# Nanobody design against a Lentibacter HD domain-containing protein

The target was an HD domain-containing protein from Lentibacter, possibly a single domain of it. Its site spanned helices and loops, mixing charged side chains with nonpolar patches.

Target sequence: MSDCPYEAALLTHWVGASDSAADSAHDLAHIRRVWANCQHIAKGENAPVDLDLLHAAAIFHDLVNLPKDAPNRAEASRLSAEAAAPLARACGFPEAKIPALKHAITAHSFSANMHPKTLEAKILQDADRLDALGAIGLARMLMVSGALARPLYDSTDPLAQNRDPDDTAFVLDHFQTKLFTLADTMQTVTARQIAEERTQYMRSFLTRLQSEIPES

Starting nanobody: EVQLVESGGGVVQPGGSLRLSCAASGFYSRLNIWYWYRQAAGIERELIASITRDGKIYYVDSVKGRFTISRDNSENTMYLQMNSLRAEDTGLYYCASEYDSDFQEYEDPLVYWGQGTLVTVSS

Structure prediction before any mutation:
């Protein structure tokens, strides 16, 4: 069960890079959740799925990360696809399937503006976006927000109902600027259903949070 | 909803110039990075220039010295001045931009794309 050649290759790649090994343990948890989401979505769809391709794609989809101020940030998924190809080959991944692997990795990101052409690419895109939703997505968002030391909400309009949302000003505005838009981006019926359930959980959190905020 | 609209494309002879613009509308937050991409027939789309909100600029080597990117944040508009055009510059030119968000390093950034404007360099 832990003898996945793609995970072994990923971990070796991280050690050979100049990045911190401590970040690998955190990133690995995300990657394992994305793979689990891929499998859940694949099981719910009524079409054949190349699970080996999907597995390699899920494991390698985040190989290249670029900081907020990098002028080439939008290239991250394409660069990840390019980096994934030699790692997949070293694992014995079939050369004939490398173009489909690269397509799935490239297309998974909003920044690529690439319609996913294969079911595997659709599943990967959906699986990755699901990790921003639900309990895990909420927890990740709040952890980031604590590091940023921004106000949690605008005391006069906590949920941005009567103003334009701005998640550089208020943490809770991120729900409207991004998180609540993700269910509508799902490519598969299965992922759409999961995303809607996860979104409803987050809406219930906000309803309770709002009830604990004093009226002004 | 955010919409990006390119303009300024057309037909020009080798050695000529064109100025592309990209205007954003419908946004609710500041835009961070603006991009110009180029796609020639049968070739994958390529990042050719970008400019961040604080003015960091990237050019791909094949356009460096010939193309100049700029942005006007007050008008939410980006420009590409293309000089000394060559036949290999022919293609669809797309603008793209992403919101300025604190979560970009932790989540896949929201990036919006235009529909493209055609540039043809031919004698």
């Amino acid at each position: 069960m832990s003898d996945c050649p793609y995970e072994a290759a990923l971990l070796t790649h991280w050690v050979g890079a100049s990045d911190s090994a401590a970040d690998s343990a955190h990133d690995l948890a995300h990657i394992r959740r994305v793979w689990a989401n891929c499998q859940h979505i694949a099981k719910g769809e009524n079409a054949p799925v190349d699970l080996d391709l999907l597995h390699a794609a899920a494991i390698f989809h985040d190989l290249v990360n670029l900081p907020k101020d990098a002028p080439n940030r939008a290239e991250a998924s394409r660069l990840s696809a390019e980096a994934a190809a030699p790692l997949a080959r070293a694992c014995g991944f079939p050369e004939a399937k490398i173009p489909a692997l690269k397509h799935a990795i490239t297309a998974h990101s909003f920044s690529a503006n690439m319609h996913p052409k294969t079911l595997e690419a659709k599943i990967l895109q959906d699986a990755d976006r699901l990790d921003a939703l639900g309990a895990i997505g909420l927890a990740r968002m709040l952890m980031v927000s604590g590091a940023l030391a921004r106000p949690l909400y605008d005391s006069t309009d906590p949920l941005a109902q009567n103003r334009d949302p701005d998640d550089t000003a208020f943490v809770l505005d991120h729900f409207q600027t991004k998180l609540f838009t993700l269910a509508d981006t799902m490519q598969t019926v299965t992922a759409r259903q999961i995303a809607e359930e996860r979104t409803q959980y987050m809406r219930s959190f906000l309803t309770r949070l709002q009830s604990e905020i004093p009226e002004s | 909803e955010v919409q990006l609209v390119e303009s300024g494309g057309g037909v020009v002879q080798p050695g000529g110039s064109l100025r592309l613009s990209c205007a954003a509308s419908g946004f609710y937050s500041r835009l961070n990075i603006w991009y110009w991409y180029r796609q020639a027939a049968g070739i994958e789309r390529e990042l050719i220039a970008s400019i961040t909100r604080d003015g960091k600029i990237y050019y791909v080597d094949s356009v460096k010295g010939r193309f100049t990117i700029s942005r006007d944040n007050s008008e939410n508009t980006m420009y590409l001045q293309m000089n000394s055009l060559r036949a290999e510059d022919t293609g669809l030119y797309y603008c793209a931009s992403e919101y300025d968000s604190d979560f970009q390093e932790y989540e896949d950034p929201l990036v919006y794309w235009g529909q493209g404007t055609l540039v043809t360099v031919s004698s």

All structures and effects on binding described here were predicted computationally, and none was measured. Residues are numbered sequentially along each chain, without an antibody scheme. Each variant was built on and compared with the reference, the best design up to that point.

## CDR3 and its CDR1 neighbours

The first variant combined Tyr99→His and Val111→His in CDR3. Tyr99 had no steady partner, while Val111 rested against target Ser111. Predicted affinity rose, and this became the reference. His99 hydrogen-bonded to target Asp167 and touched Thr177, while His111 stayed against target Ser111. The bond to the carboxylate may have helped, though neither replacement was tested alone.

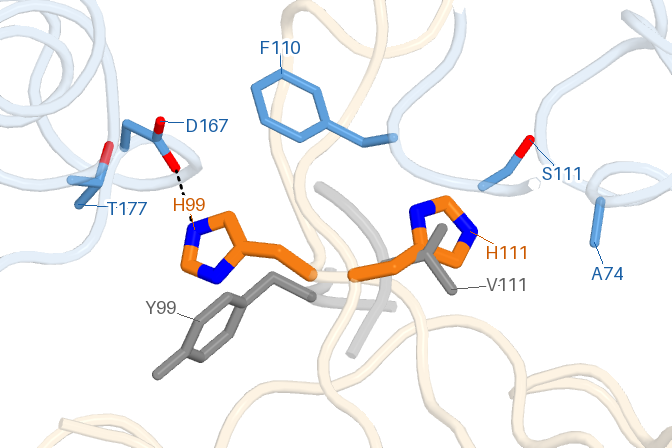
Val111→His and Tyr99→His near target Ser111, Asp167 and Thr177, with old side chains gray, new ones orange and target residues blue. Throughout, dashed lines are the polar contacts of just the one model drawn; a bond that most other predictions lack is treated as absent in the text.

Next came Ser29→Phe and Trp34→Met in CDR1, with Asp108→Pro in CDR3. Only Asp108 had engaged the target, hydrogen-bonding to Ser109, the Phe110 backbone and, through its own backbone, Lys178. The variant was expected to be a stronger binder, and all three replacements were kept. In a shifted pose, Pro108 retained the backbone bond and lay against target Asp128, Arg129 and Ala132. Proline may have stiffened the loop and suited an acidic neighbour. Phe29 and Met34 made no lasting contact, although nearby binder residues Arg30 and Leu31 gained some.

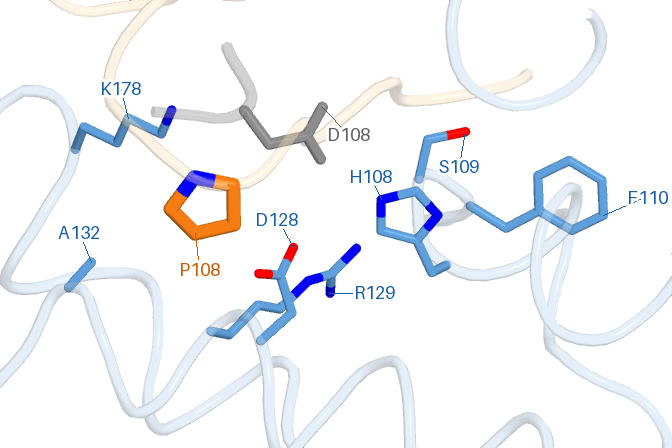
Asp108→Pro among target Ser109, Asp128, Arg129, Ala132 and Lys178.

## CDR2 and the target loops

Arg53→Lys was paired with Tyr58→Leu. Arg53 had formed salt bridges with target Asp166 and Asp167 and a hydrogen bond with Thr168, while Tyr58 leaned on target Pro71. Predicted affinity fell sharply. Leu58 still reached the proline, but Lys53 merely touched target Thr168. Lysine's compact amine probably could not span the acidic loop as arginine's broad guanidinium had.

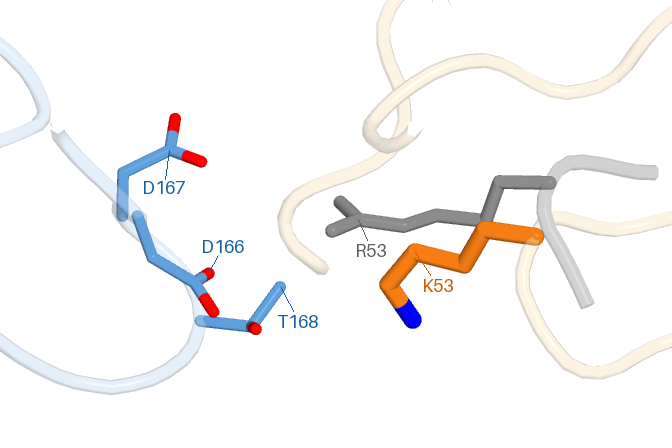
Arg53→Lys beside target Asp166, Asp167 and Thr168.

## Around target Arg73 and Ala74

Glu98→Ile and His111→Val altered the two ends of CDR3. Glu98 had a salt bridge with target Arg73, and His111 touched target Ala74 and Ser109 while pairing backbones with Ser109 and Ser111. The combination was predicted to be advantageous and became the reference. Ile98 had no steady partner, Val111 kept the backbone pairing and the alanine contact, and binder Leu110 gained target Arg129 and Leu182. Better packing of the loop may have outweighed the lost salt bridge.

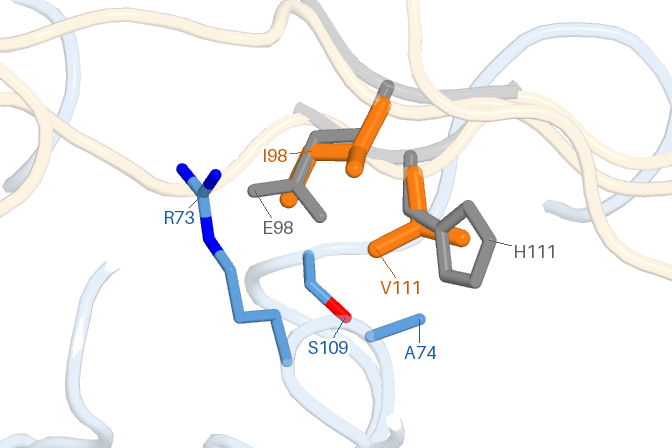
His111→Val and Glu98→Ile with target Arg73, Ala74 and Ser109.

Tyr35→His in CDR1 came with Ser101→Gly in CDR3. Tyr35 had covered target Ala74, whereas Ser101 only grazed target Arg73, Asp167 and His174. A much weaker binder was expected. Neither new residue held a contact, and framework Tyr37 lost its hydrogen bond to target Glu75. The smaller ring, a loop loosened by glycine, or both could have been responsible.

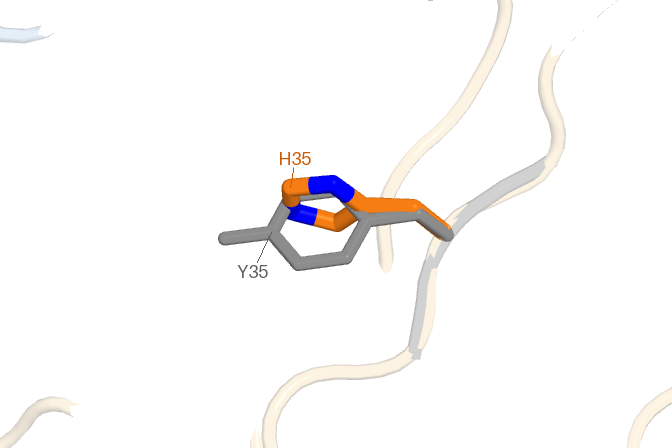
Tyr35→His, with the old binder laid onto the new pose and no target residue near enough to draw.

## The helix around target His174 and Lys178

Another variant carried Leu31→Tyr and Glu107→Asp. Leu31 had sat against target Asp166 and Thr177, and Glu107 in CDR3 had a hydrogen bond to target His174 and a salt bridge to Lys178. Predicted affinity dropped steeply. No reliable pose emerged, so contacts could not explain the result.

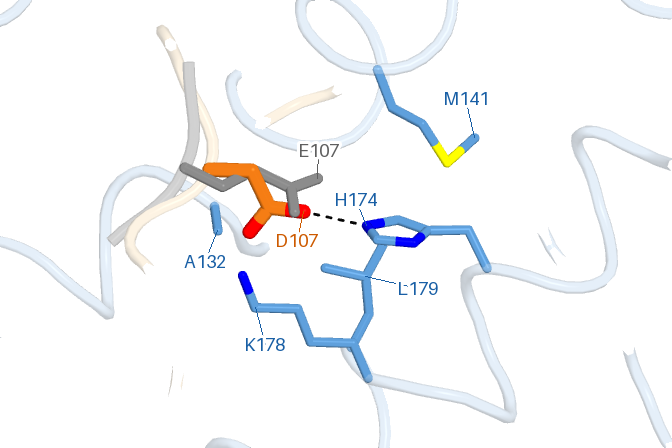
Glu107→Asp with target His174, Lys178 and Leu179.

Glu107→Asp was also combined with Tyr28→Phe and Pro108→Asp. Tyr28 in CDR1 had touched target Pro165 and Thr177, Glu107 held target His174 and Lys178, and Pro108 met target Asp128, Arg129 and Ala132. The set was predicted to be very damaging. Phe28 kept its partners, but Asp107 scarcely reached the lysine. Asp108 bonded to target Ser109 and Arg129 yet lay close to Asp128. Short reach at 107 and charge repulsion at 108 were both plausible causes.

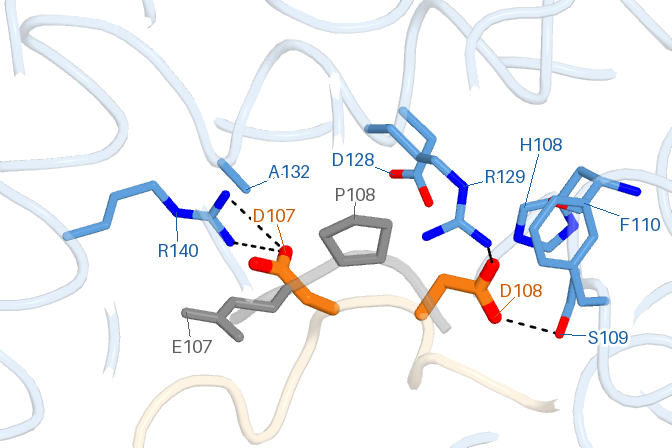
Pro108→Asp and Glu107→Asp near target Ser109, Asp128, Arg129 and Ala132.

Phe103→Ile, Pro109→Asn and Leu110→Tyr all lay in CDR3. Phe103 had nestled among target Met141, Val144, Ser145 and His174, Pro109 against target His108 and Ser109, and Leu110 against target Arg129 and Leu182. This variant was expected to bind far more weakly. Ile103 lost target Val144 while gaining Arg150, Asn109 exchanged its packing for a backbone hydrogen bond to target Ser109, and Tyr110 lost target Leu182. Together these suggested a poorer nonpolar fit.

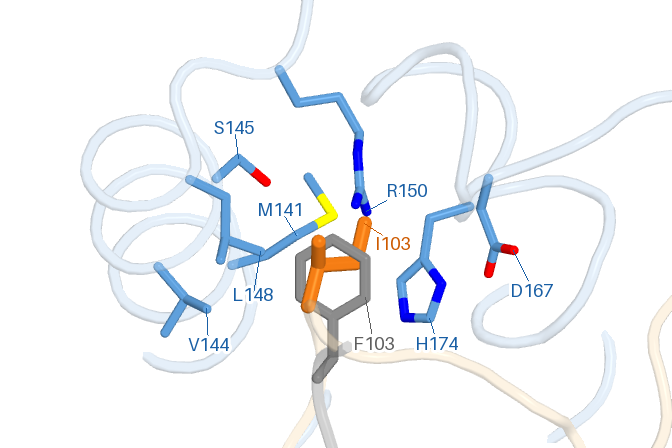
Phe103→Ile among target Met141, Val144, Ser145, Arg150 and His174.

## The target stretch from Leu66 to Ala74

Tyr58→Phe accompanied Gln104→Tyr. Tyr58 had rested on target Pro71, and Gln104 in CDR3 had hydrogen-bonded to target Arg73 and the Leu66 backbone. A large fall in predicted affinity followed. Phe58 stayed on the proline, while Tyr104 lay across target Pro67, Lys68 and Arg73 and bonded to the Lys68 backbone. The bulky ring apparently did not make up for glutamine's polar bonds.

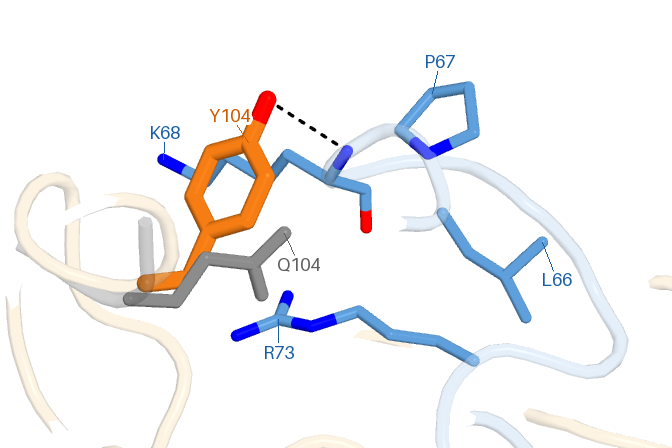
Gln104→Tyr beside target Leu66, Pro67, Lys68 and Arg73.

Leu31→Ser was tried with Asp100→Glu. Leu31 had contacted target Asp166 and Thr177, and Asp100 in CDR3 had a salt bridge with target Arg73. The pair was predicted to be highly damaging. The binder could not be placed with confidence, so lost packing at 31 or an overlong acid at 100 remained guesses.

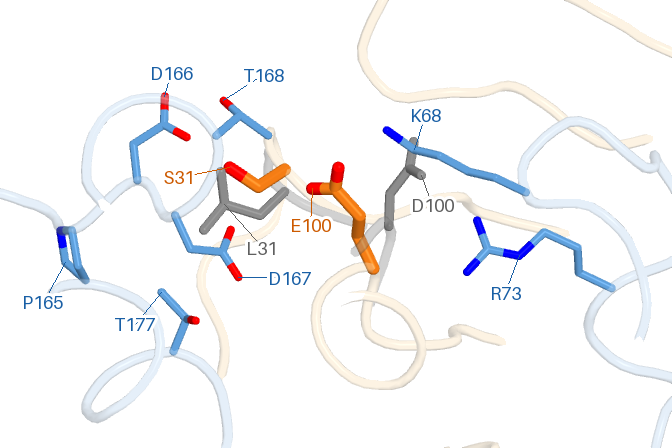
Leu31→Ser and Asp100→Glu, laid onto the earlier design's pose, near target Arg73, Asp166 and Thr177.

Tyr35→Ile, Tyr58→Phe and Glu107→Asp were made together. The tyrosines had touched target Ala74 and Pro71 respectively, and the glutamate target His174 and Lys178. Predicted affinity fell far below the reference. There was no trustworthy pose to interpret, though the recurrence of Asp107 cast suspicion on the shorter acid.

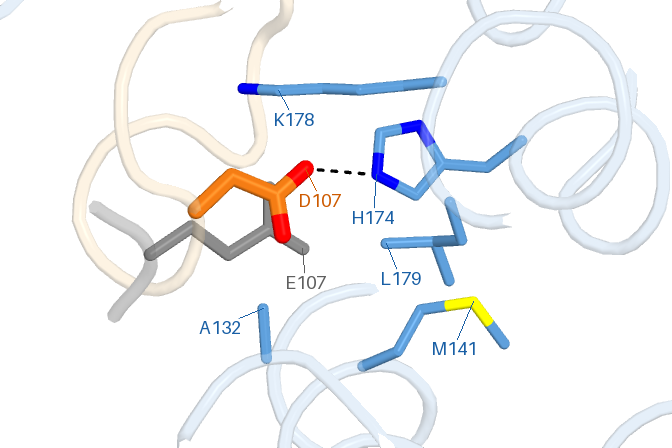
Glu107→Asp near target Met141, His174 and Lys178.

## CDR3 between target Ser109 and Asp167

Ile98→Glu, His99→Tyr and Pro108→Asp restored starting residues. Ile98 had lacked a partner, His99 bonded to target Asp167, and Pro108 lay against target Asp128, Arg129 and Ala132. The result was expected to be a far weaker binder. The pose moved, Glu98 regained its salt bridge to target Arg73, and Tyr99 bonded to the target Pro165 backbone. Asp108 bonded to target Ser109 but approached Asp128, so repulsion may have offset these gains.

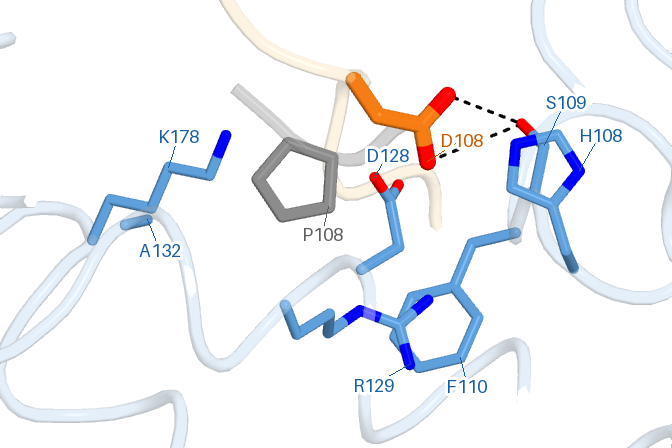
Pro108→Asp with target Ser109, Asp128 and Lys178.

Ser50→Glu in CDR2 was joined by Pro109→Gln. Ser50 had only brushed target Pro71, while Pro109 touched target His108 and Ser109. The pair was predicted to be tolerated, with little change, and the reference stayed. Glu50 and Gln109 hydrogen-bonded to the target backbone at Asn72 and Arg73 respectively, perhaps balancing the lost packing.

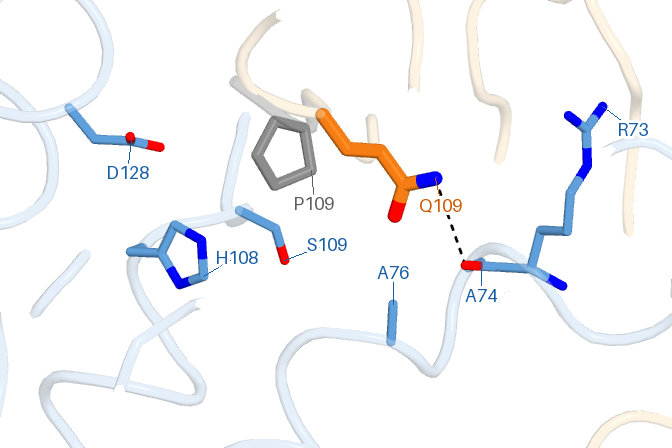
Pro109→Gln near target Arg73, His108 and Ser109.

His99→Tyr and Pro108→Asp were then made with Ile98 retained. His99 had bonded to target Asp167, and Pro108 had occupied the patch around target Asp128. Predicted affinity declined greatly. Tyr99 hydrogen-bonded to target Asp167 and Thr177, so its contacts offered no clear explanation. Asp108, again near the like charge of target Asp128, seemed the likelier cause.

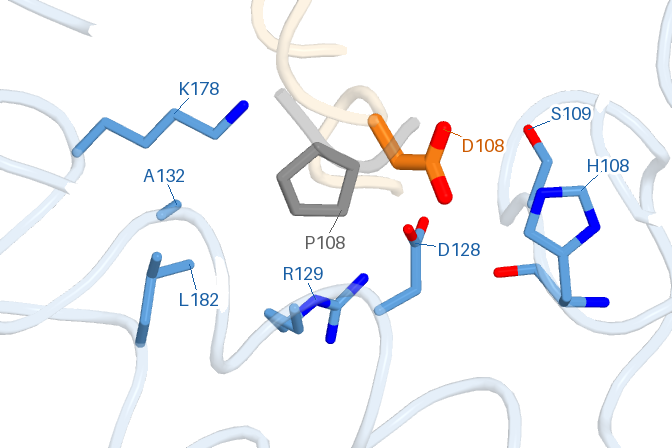
Pro108→Asp beside target Ser109, Asp128, Arg129 and Lys178.

His99→Tyr also appeared with Asp102→Pro and Gln104→Asn. His99 had engaged target Asp167, Asp102 had salt bridges to target Lys68 and Arg150, and Gln104 bonded to target Leu66 and Arg73. These replacements were predicted to be severely damaging. Tyr99 kept the aspartate bond, but Pro102 offered only packing and Asn104 hardly reached target Arg73. Lost charge pairing and a shortened amide probably contributed.

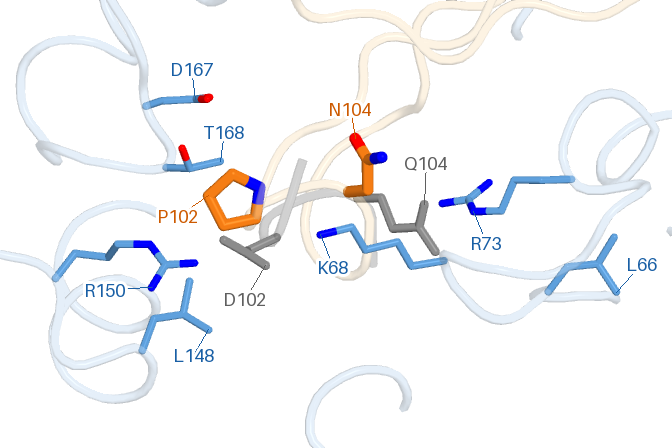
Asp102→Pro and Gln104→Asn among target Leu66, Lys68, Arg73 and Arg150.

## CDR1 and CDR3 near target Pro165 and Thr177

Tyr28→Thr, His99→Tyr and Gln104→Asp formed one variant. Tyr28 had lain against target Pro165 and Thr177, His99 bonded to target Asp167, and Gln104 to target Leu66 and Arg73. Much weaker binding was expected. Thr28 held no contact, and Asp104 formed a salt bridge with target Arg73 but lost Leu66. Tyr99 again bonded to target Asp167 and Thr177, which apparently did not compensate.

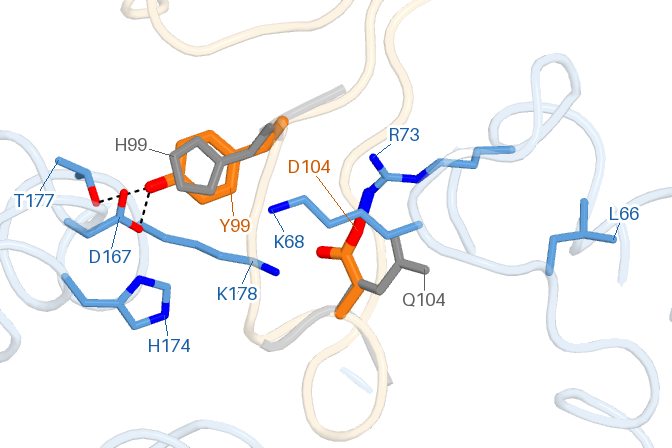
His99→Tyr and Gln104→Asp with target Leu66, Arg73, Asp167 and Thr177.

Tyr28→Thr was also paired with Pro108→Asp. The tyrosine had touched target Pro165 and Thr177, and the proline target Asp128, Arg129 and Ala132. Predicted affinity fell heavily. Thr28 only skimmed target Pro165, while Asp108 bonded to target Ser109, Phe110 and Arg129 but sat near Asp128. The added polar bonds seemed unable to repay the repulsion and lost packing.

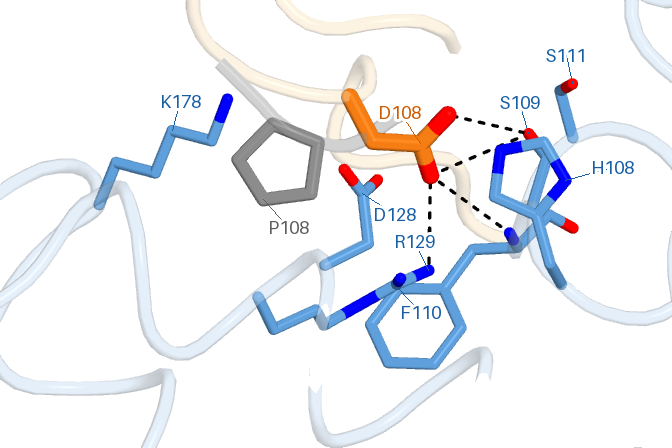
Pro108→Asp among target Ser109, Phe110, Asp128 and Arg129.

## The whole interface

The best design was the fourth variant, which differed from the start by Ser29→Phe, Trp34→Met, Glu98→Ile, Tyr99→His and Asp108→Pro. It was expected to be a far stronger binder than the starting nanobody, and its interface was modelled with confidence.

Final sequence: EVQLVESGGGVVQPGGSLRLSCAASGFYFRLNIMYWYRQAAGIERELIASITRDGKIYYVDSVKGRFTISRDNSENTMYLQMNSLRAEDTGLYYCASIHDSDFQEYEPPLVYWGQGTLVTVSS

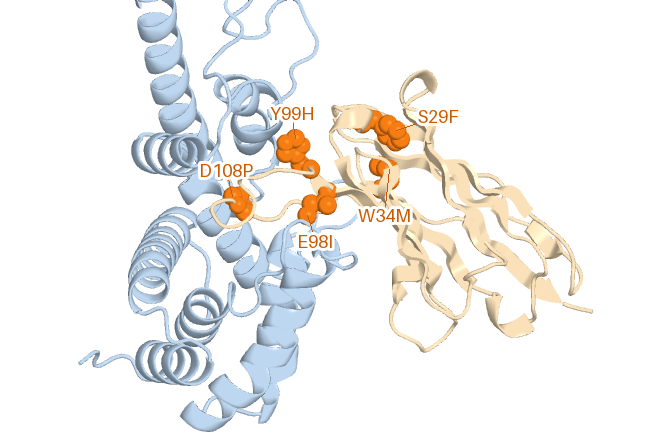
The final complex, with the target pale blue, the binder pale orange and side chains that differ from the start as orange spheres.

Because replacements always came in groups, preferences at single positions remained inferences. The predictions favored an interface carried by CDR3, with histidine at 99, acids at 100 and 102 facing basic target residues, an aromatic ring at 103, the full reach of glutamine at 104 and glutamate at 107, and nonpolar packing from Pro108 and Leu110. Binder Tyr28, Leu31 and Tyr35 added packing, and Arg53 met the target's acidic loop. Positions 50 and 109 accepted polar replacements together, and the salt bridge from 98 appeared dispensable.

The predictions disfavored combinations that put aspartate at binder position 108 beside target Asp128, restored tyrosine at 99, exchanged Arg53 for lysine, or shortened the side chains at 28, 35, 104 or 107.